The starting design was a nanobody that sat against its target, a HigA family addiction module antitoxin from Comamonadaceae, using both its CDR loops and its framework.

Target sequence: MTALHTPPHPGEVLREYLPVDMSVTEVALRIGVSRQAFSKLLNGKAGVSAEMACRLASALQTRAEFWLSLQQAFDLWQVRQSGLPKVQRLAGLAKQ

Starting nanobody: EVQLVESGGGLVQAGGSLRLSCVASGIPFSDIEMAWYRQPPGNERDWVATIGDQRGAKADSVKGRFTVSRDNAKNTLYLQMNSLEPEDTATYYCWDILRPIWGQGTLVTVSS

Structure prediction before any mutation:
């Protein structure tokens, strides 16, 4: 509500991290994924998995956690925008 | 205690430039990823730019006009804003990507 914000999809950030003169095909080859899978990520049609985050971290000399944190922020925002379903509190969680 | 303090806002005419600063304390600044968000009057907060180590990404609406940077020795995040437009009028906030910690923001007003 008061802190509502629209985070970028990780692919939007990733496009800015790629070398200016390297094709999507060559990047995908170097990081060991299919061009189609990589293109989906860049276009916001797929998320960053933990494995993809590690590949990007190695290729771009970033932390893997950077890519995963972007994905986490986007996923949580996306769920909150669609309206949270009613969820009942589980009985007995405070028993210890 | 973690604190984020934005500064550098003000009134500027369209076409002008401003440099915003965000000084962080109580956090190992070099180990965190930061972002700039802005909240136009009466609207929700919008993403402006994100910076990991030394490279930044920017929203399409500010591409070519804004540059994000950081100086880890000074625990400071910067946003250089050029070619300002009235639509850039907003309160600008810096933010740790992993933590929902917001400062007070710095107001930028761009007059026509």
């Amino acid at each position: 509500m008061t802190a509502l914000h629209t985070p970028p999809h990780p692919g939007e950030v990733l496009r800015e991290y790629l070398p200016v003169d390297m094709s999507v095909t060559e990047v995908a080859l170097r990081i060991g994924v299919s061009r189609q899978a990589f293109s989906k990520l860049l276009n916001g049609k797929a998320g960053v998995s933990a494995e993809m985050a590690c590949r990007l971290a190695s290729a771009l000399q970033t932390r893997a956690e950077f890519w995963l944190s972007l994905q986490q922020a986007f996923d949580l925002w996306q769920v909150r925008q669609s309206g949270l379903p009613k969820v009942q509190r589980l009985a007995g969680l405070a028993k210890q | 205690e973690v604190q984020l303090v934005e500064s550098g806002g003000g009134l500027v005419q369209a076409g002008g430039s401003l440099r915003l600063s965000c000084v962080a304390s109580g956090i190992p600044f070099s180990d965190i990823e930061m972002a700039w968000y802005r909240q136009p009057p009466g609207n929700e907060r919008d993403w402006v730019a994100t910076i990991g180590d030394q490279r930044g990404a920017k929203a399409d609406s500010v591409k070519g006009r804004f540059t994000v940077s950081r100086d880890n020795a000074k625990n400071t995040l910067y946003l250089q804003m050029n070619s300002l437009e009235p639509e850039d009028t907003a309160t600008y906030y810096c933010w740790d990507i992993l933590r929902p910690i917001w400062g007070q923001g710095t107001l930028v007003t761009v007059s026509s």

Residues are numbered sequentially along each chain, not by an antibody scheme. All structures and changes in binding were predicted computationally, and none was confirmed by measurement.

The binder's CDR2 lay against the target's helical residues Val13, Glu16 and Tyr17. In CDR1, Glu33 formed a salt bridge with target Arg63 and rested on Phe66, while CDR3 reached target Ser69. The framework, including Tyr37, Arg45 and Trp47, lay along the target's N-terminal loop. This design was the first running best.

## Trial 1: T50Y, G52D, W95I

Together, T50Y, G52D and W95I produced much weaker predicted binding. In CDR2, Thr50 had rested on target Phe66 and the Gly52 backbone had hydrogen-bonded to Tyr17; in CDR3, Trp95 had leaned on target His5. The variant could not be placed reliably on the target, and the loss could not be assigned to any one change.

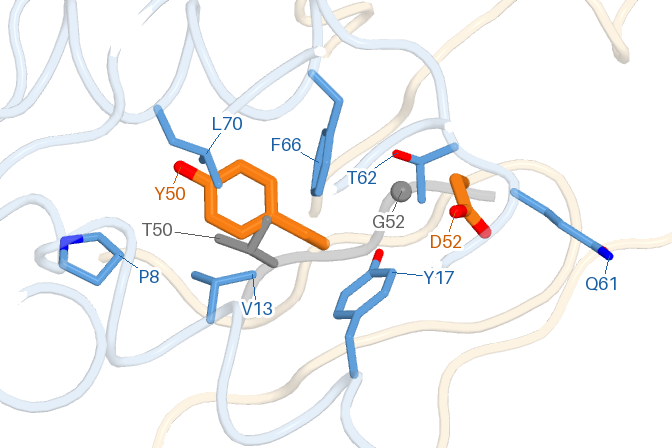
T50Y and G52D near target Tyr17 and Phe66, with old side chains in gray, new ones in orange and target residues in blue. Each close-up shows one of several predicted models, with close polar atoms joined by dashes; the description keeps to bonds found in a majority of the models.

## Trial 2: R55L

R55L was likely very detrimental to binding, relative to the running best. Arg55 in CDR2 had lain against target Tyr17, bonded to it through the backbone, and hydrogen-bonded to the backbone of target Leu60. The variant's placement was uncertain, but a leucine side chain cannot donate a hydrogen bond, so losing the Leu60 link was a plausible cause.

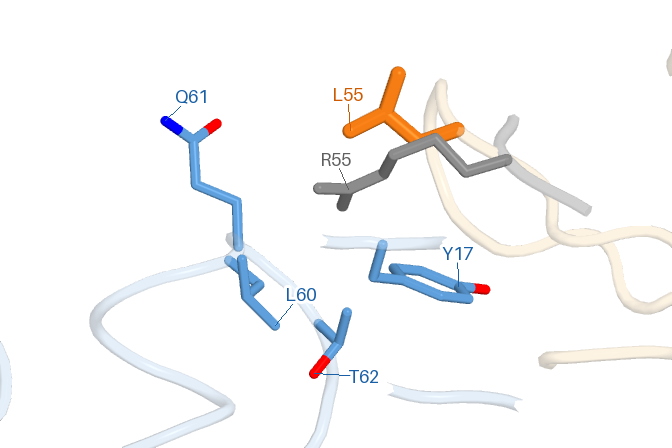
R55L beside target Tyr17, Leu60 and Gln61.

## Trial 3: R55Y

With R55Y, the binder was expected to grip the target far more loosely than the running best did. No dependable binding arrangement emerged. Tyrosine can donate a hydrogen bond, but its rigid ring may have been unable to follow arginine's path along target Tyr17 to Leu60.

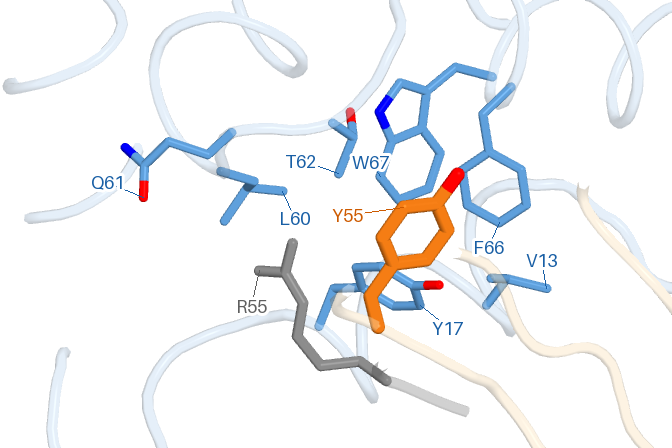
R55Y laid onto the earlier design's pose, near target Tyr17 and Leu60.

## Trial 4: D31T, D53G, I97V

The likely effect of D31T, D53G and I97V was that binding got weaker. Asp31 in CDR1 had made a backbone hydrogen bond to target Arg63, Asp53 in CDR2 had only grazed Tyr17 and Gln61, and Ile97 in CDR3 had rested on Ser69. The changes removed negative charge and trimmed side chains, but with the new interface unresolved, the cause stayed open.

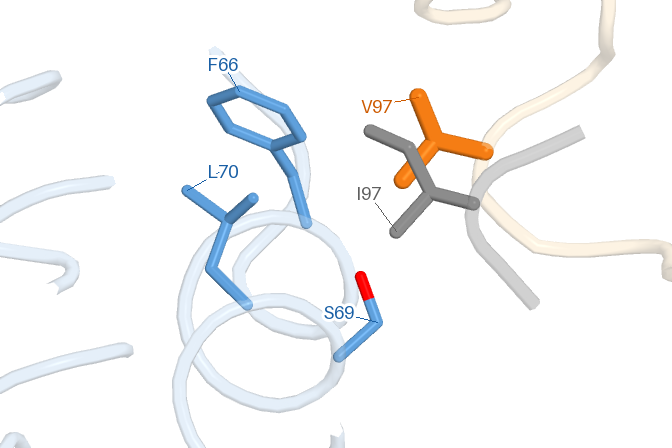
I97V near target Phe66, Ser69 and Leu70.

## Trial 5: R55F

R55F produced much weaker predicted binding, and the complex could not be modelled with confidence. Phenylalanine could in principle stack on target Tyr17, but it has no polar tip to offer the Leu60 backbone. Nonpolar contact alone seemed a poor substitute for the binder's Arg55.

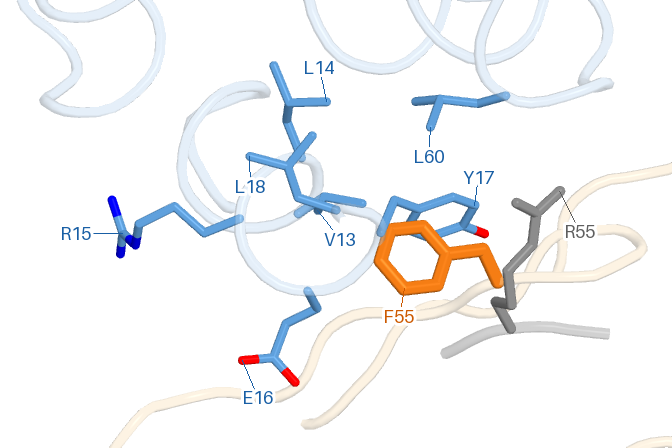
R55F laid onto the earlier design's pose, near target Tyr17 and Leu60.

## Trial 6: A57Y

Relative to the running best, A57Y was predicted to be very harmful to binding. Ala57 in CDR2 had fitted against target Val13 and Glu16, about one helical turn apart. The variant found no clear seat, perhaps because this close approach left no room for a ring.

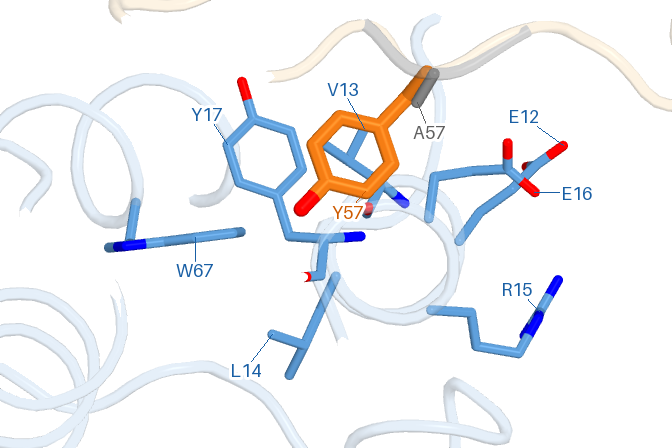
A57Y laid onto the earlier design's pose, near target Val13, Glu16 and Tyr17.

## Trial 7: A57P

After A57P, the binder was expected to hold the target far more loosely. Its position was again uncertain. Proline is compact, but it removes a backbone NH and restricts the chain, so the fit against target Val13 and Glu16 probably depended on backbone shape as well as size.

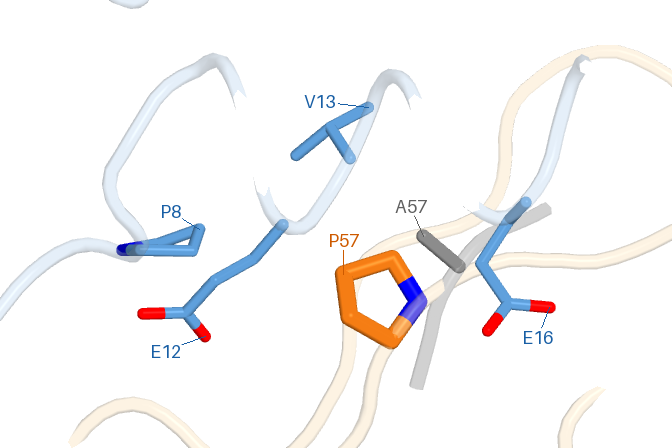
A57P beside target Val13 and Glu16.

## Trial 8: R55G

The likely effect of R55G was that binding got much weaker. Glycine left no side chain to cover target Tyr17 or reach Leu60, and no trustworthy complex was obtained. Since removal hurt as much as replacement in broad terms, Arg55 appeared to contribute actively, beyond merely fitting the space.

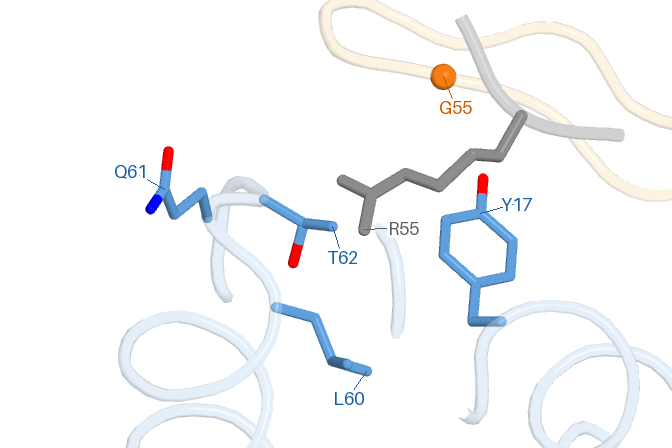
R55G near target Tyr17 and Leu60.

## Trial 9: G52F

G52F produced weaker predicted binding. The backbone of Gly52 had come close enough to hydrogen-bond to target Tyr17. The new contacts could not be established, but a large nonpolar ring may have crowded that approach.

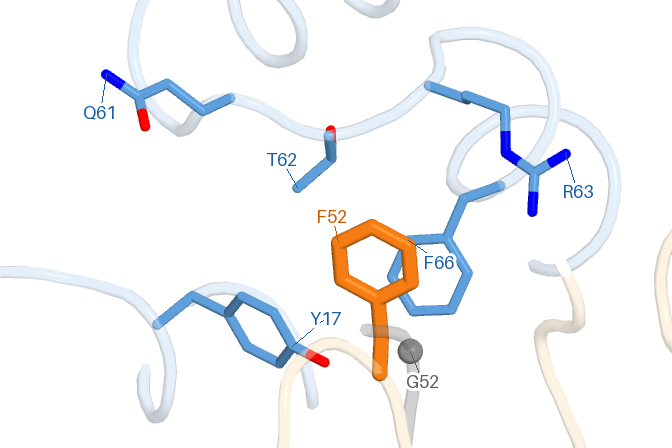
G52F near target Tyr17, Arg63 and Phe66.

## Trial 10: E33D

E33D was likely beneficial for binding, and the variant became the running best. Like glutamate, the shorter Asp33 in CDR1 formed a salt bridge with target Arg63 and rested on Phe66. Elsewhere, the binder lost the Asp31 backbone bond to Arg63 and the Glu44 contact with target Leu4. A less flexible acid may have been easier to hold in place, but the contacts did not explain the gain.

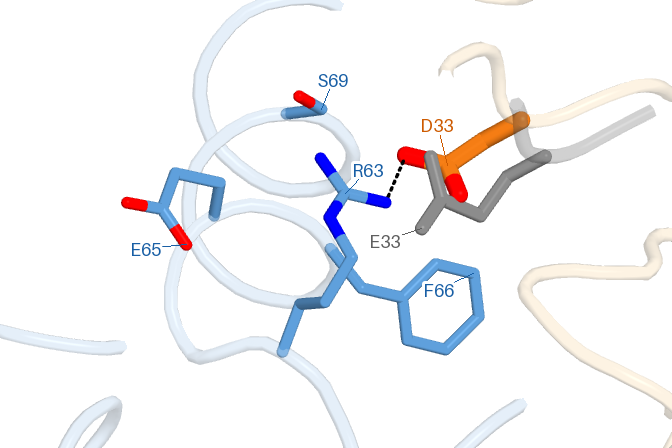
E33D beside target Arg63 and Phe66.

## Trial 11: R55L

With R55L made again, now alongside Asp33, the binder was expected to grip far more loosely than the running best. This time the contacts could be read. Leu55 kept both the backbone bond and the side-chain contact with target Tyr17, but lost arginine's hydrogen bonds to the backbone of Leu60 and Gln61. This suggested that arginine's polar tip was what made it hard to replace.

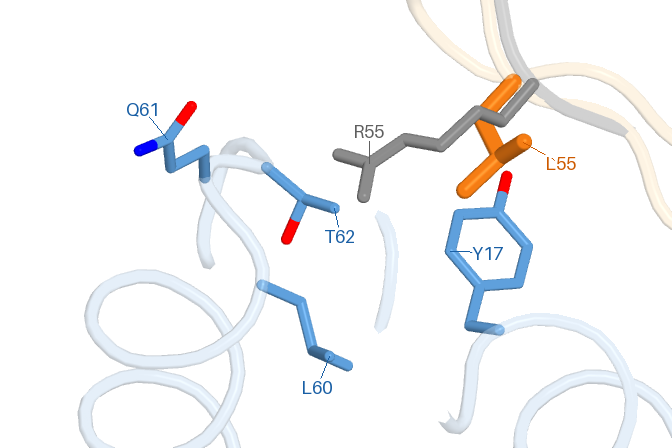
R55L with target Tyr17, Leu60 and Gln61.

## Trial 12: G56L, W95L, I97V

The likely effect of G56L, W95L and I97V was that binding got stronger, and all three were carried forward. Leu56 in CDR2, like the glycine before it, only brushed target Glu16 and Tyr17. In CDR3, Leu95 gave up tryptophan's contact with His5 and made no lasting replacement, while Val97 met Phe66 where isoleucine had met Ser69 and Leu70.

The framework gained contacts with the target's N-terminal loop: Tyr37 met Pro7, Glu44 hydrogen-bonded to Thr6, and Arg45 paired backbone to backbone with Thr6. Meanwhile, Asp33 lost its salt bridge, and Arg55 lost its bonds to target Tyr17 and Gln61. Removing the bulky tryptophan may have let the loop settle closer, but no change was isolated, and I97V had also been part of the unfavorable set in trial 4.

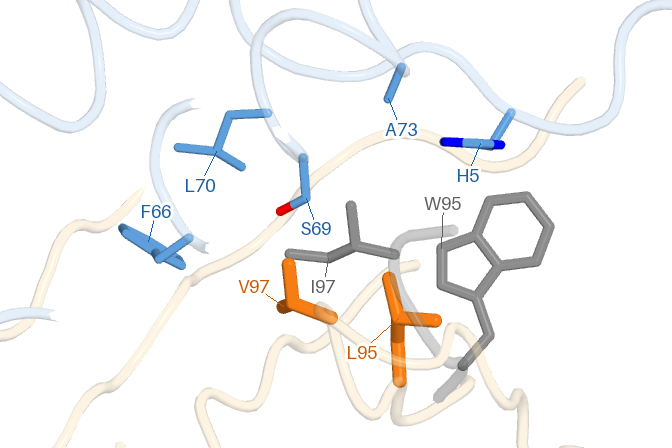
I97V and W95L near target His5, Phe66 and Ser69.

## Trial 13: R55S, K58Y, L98P

R55S, K58Y and L98P together produced much weaker predicted binding. Arg55 had still linked target Tyr17 and Leu60, Lys58 in CDR2 had skimmed Glu16, and Leu98 in CDR3 had lain against Arg63, Glu65 and Phe66. The variant had no well-defined placement. Earlier trials suggested that losing Arg55 could suffice, so little could be concluded about the other changes.

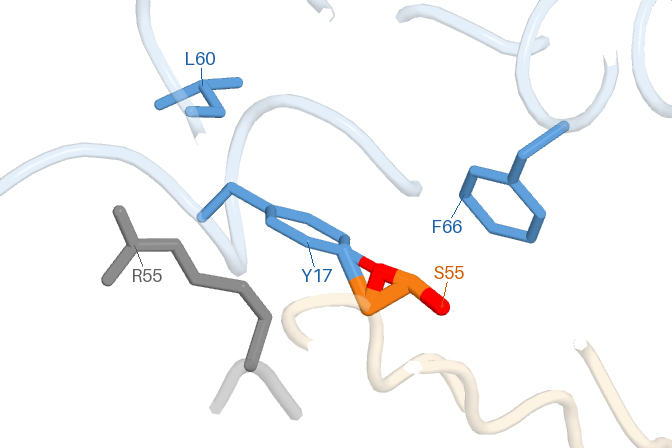
R55S near target Tyr17, Leu60 and Phe66.

## Trial 14: P100N

P100N was likely neutral for binding, and the running best kept its proline. Neither residue at this CDR3 position stayed in contact with the target, which probably explained why so different a side chain mattered so little.

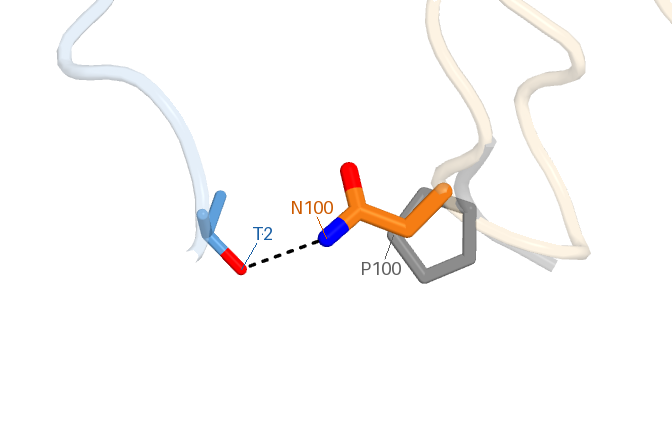
P100N with target Thr2.

## Trial 15: I51L, A57L, L98R

Once I51L, A57L and L98R were made, the binder was expected to grip far more loosely than the running best. Ile51 in CDR2 had been at the fringe of target Tyr17, Ala57 had nestled against Val13, Glu16 and Tyr17, and Leu98 had met Arg63, Glu65 and Phe66. The new interface was unresolved. Crowding at binder position 57 would fit the earlier trials, and Arg98 may have been repelled by target Arg63, but these effects could not be separated.

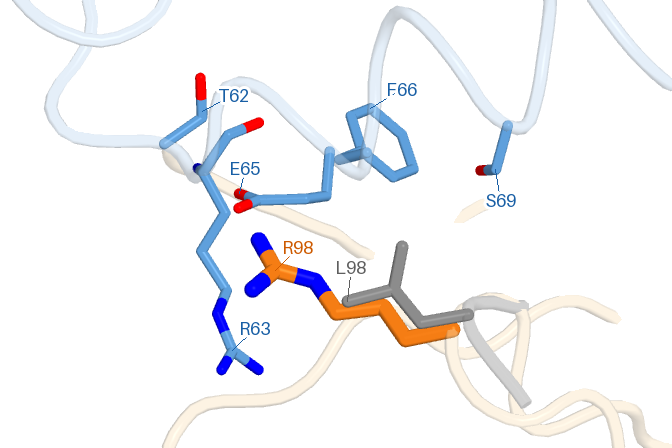
L98R laid onto the earlier design's pose, near target Arg63, Glu65 and Phe66.

## Trial 16: G52S

The likely effect of G52S was that binding got stronger, giving a new running best. By this stage, Gly52 was making only glancing contact with target Tyr17. Ser52 lay against that residue and hydrogen-bonded to it through both backbone and side chain. The binder's Asp33 also regained its salt bridge with Arg63, and Arg55 settled against Leu60. Serine seemed small enough to fit where phenylalanine had been unfavorable, while adding a useful hydroxyl.

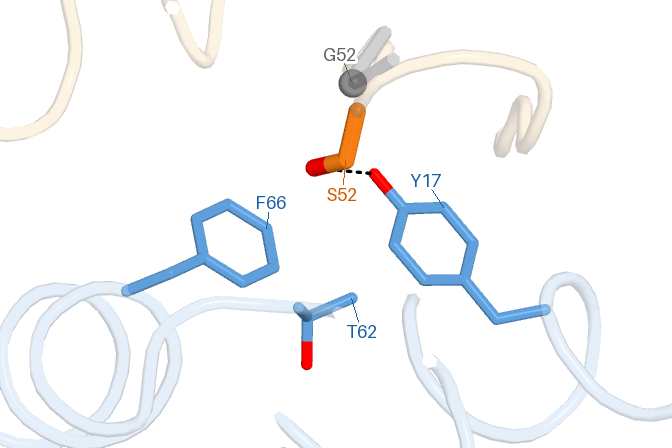
G52S beside target Tyr17, Thr62 and Phe66.

## Trial 17: T50A

T50A produced much weaker predicted binding, and the variant could not be positioned with any certainty. The binder's Thr50 had rested on target Phe66. Alanine lacks threonine's hydroxyl and branching methyl, so it may have left a gap against the ring.

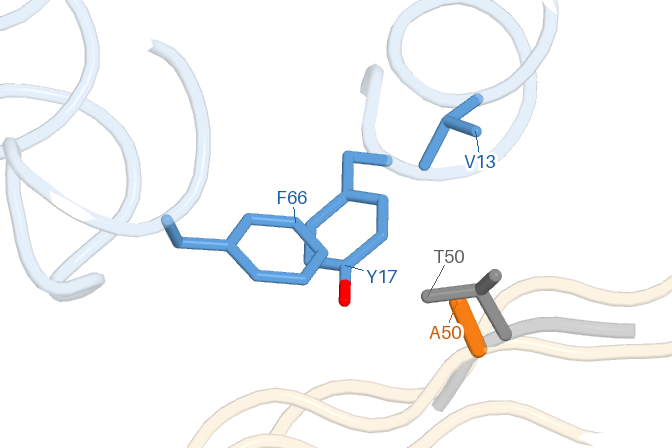
T50A near target Val13, Tyr17 and Phe66.

## Trial 18: T50K

Relative to the running best, T50K was likely very detrimental to binding. No reliable complex emerged, but lysine would have brought a long, charged chain to the nonpolar ring of target Phe66. With smaller and longer replacements both unfavorable, the site appeared to need something close to threonine's shape.

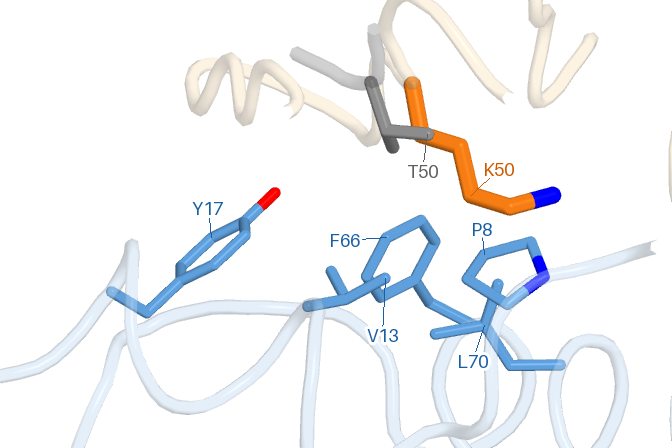
T50K near target Val13, Phe66 and Leu70.

## What the target wants

The overall best was the design from trial 16, carrying E33D, G52S, G56L, W95L and I97V. It was predicted to bind far better than the start, with a confidently modelled interface.

Final nanobody: EVQLVESGGGLVQAGGSLRLSCVASGIPFSDIDMAWYRQPPGNERDWVATISDQRLAKADSVKGRFTVSRDNAKNTLYLQMNSLEPEDTATYYCLDVLRPIWGQGTLVTVSS

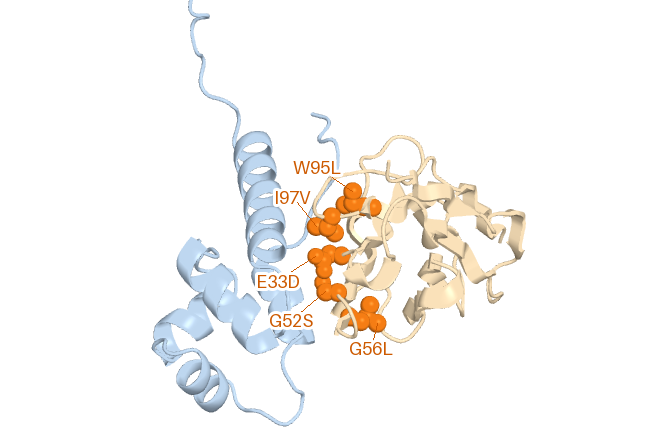
The final complex, with the target in pale blue, the binder in pale orange and side chains that differ from the start as orange spheres.

The predictions favored a closely fitted CDR2 around target Tyr17: a small hydrogen-bonding serine at binder position 52, arginine at 55 reaching the Leu60 backbone, and alanine at 57 against Val13, Glu16 and Tyr17. Around target Phe66, they favored threonine at 50 and a short acid at 33 that also paired with Arg63. The binder's Val97 and Leu98 completed that patch, though neither was tested alone.

The framework also carried the modelled interface. Tyr37, Glu44, Arg45, Trp47 and Trp102 held the target's N-terminal loop, with backbone pairing at Thr6, and Lys63 formed a salt bridge with target Glu16. Binder Asp60 remained near the like-charged target Glu12, a possible liability that went untested.

The predictions argued against replacing the binder's Arg55, putting a bulky ring at 52, placing a large residue or proline at 57, and shrinking Thr50 or giving it a long, charged side chain.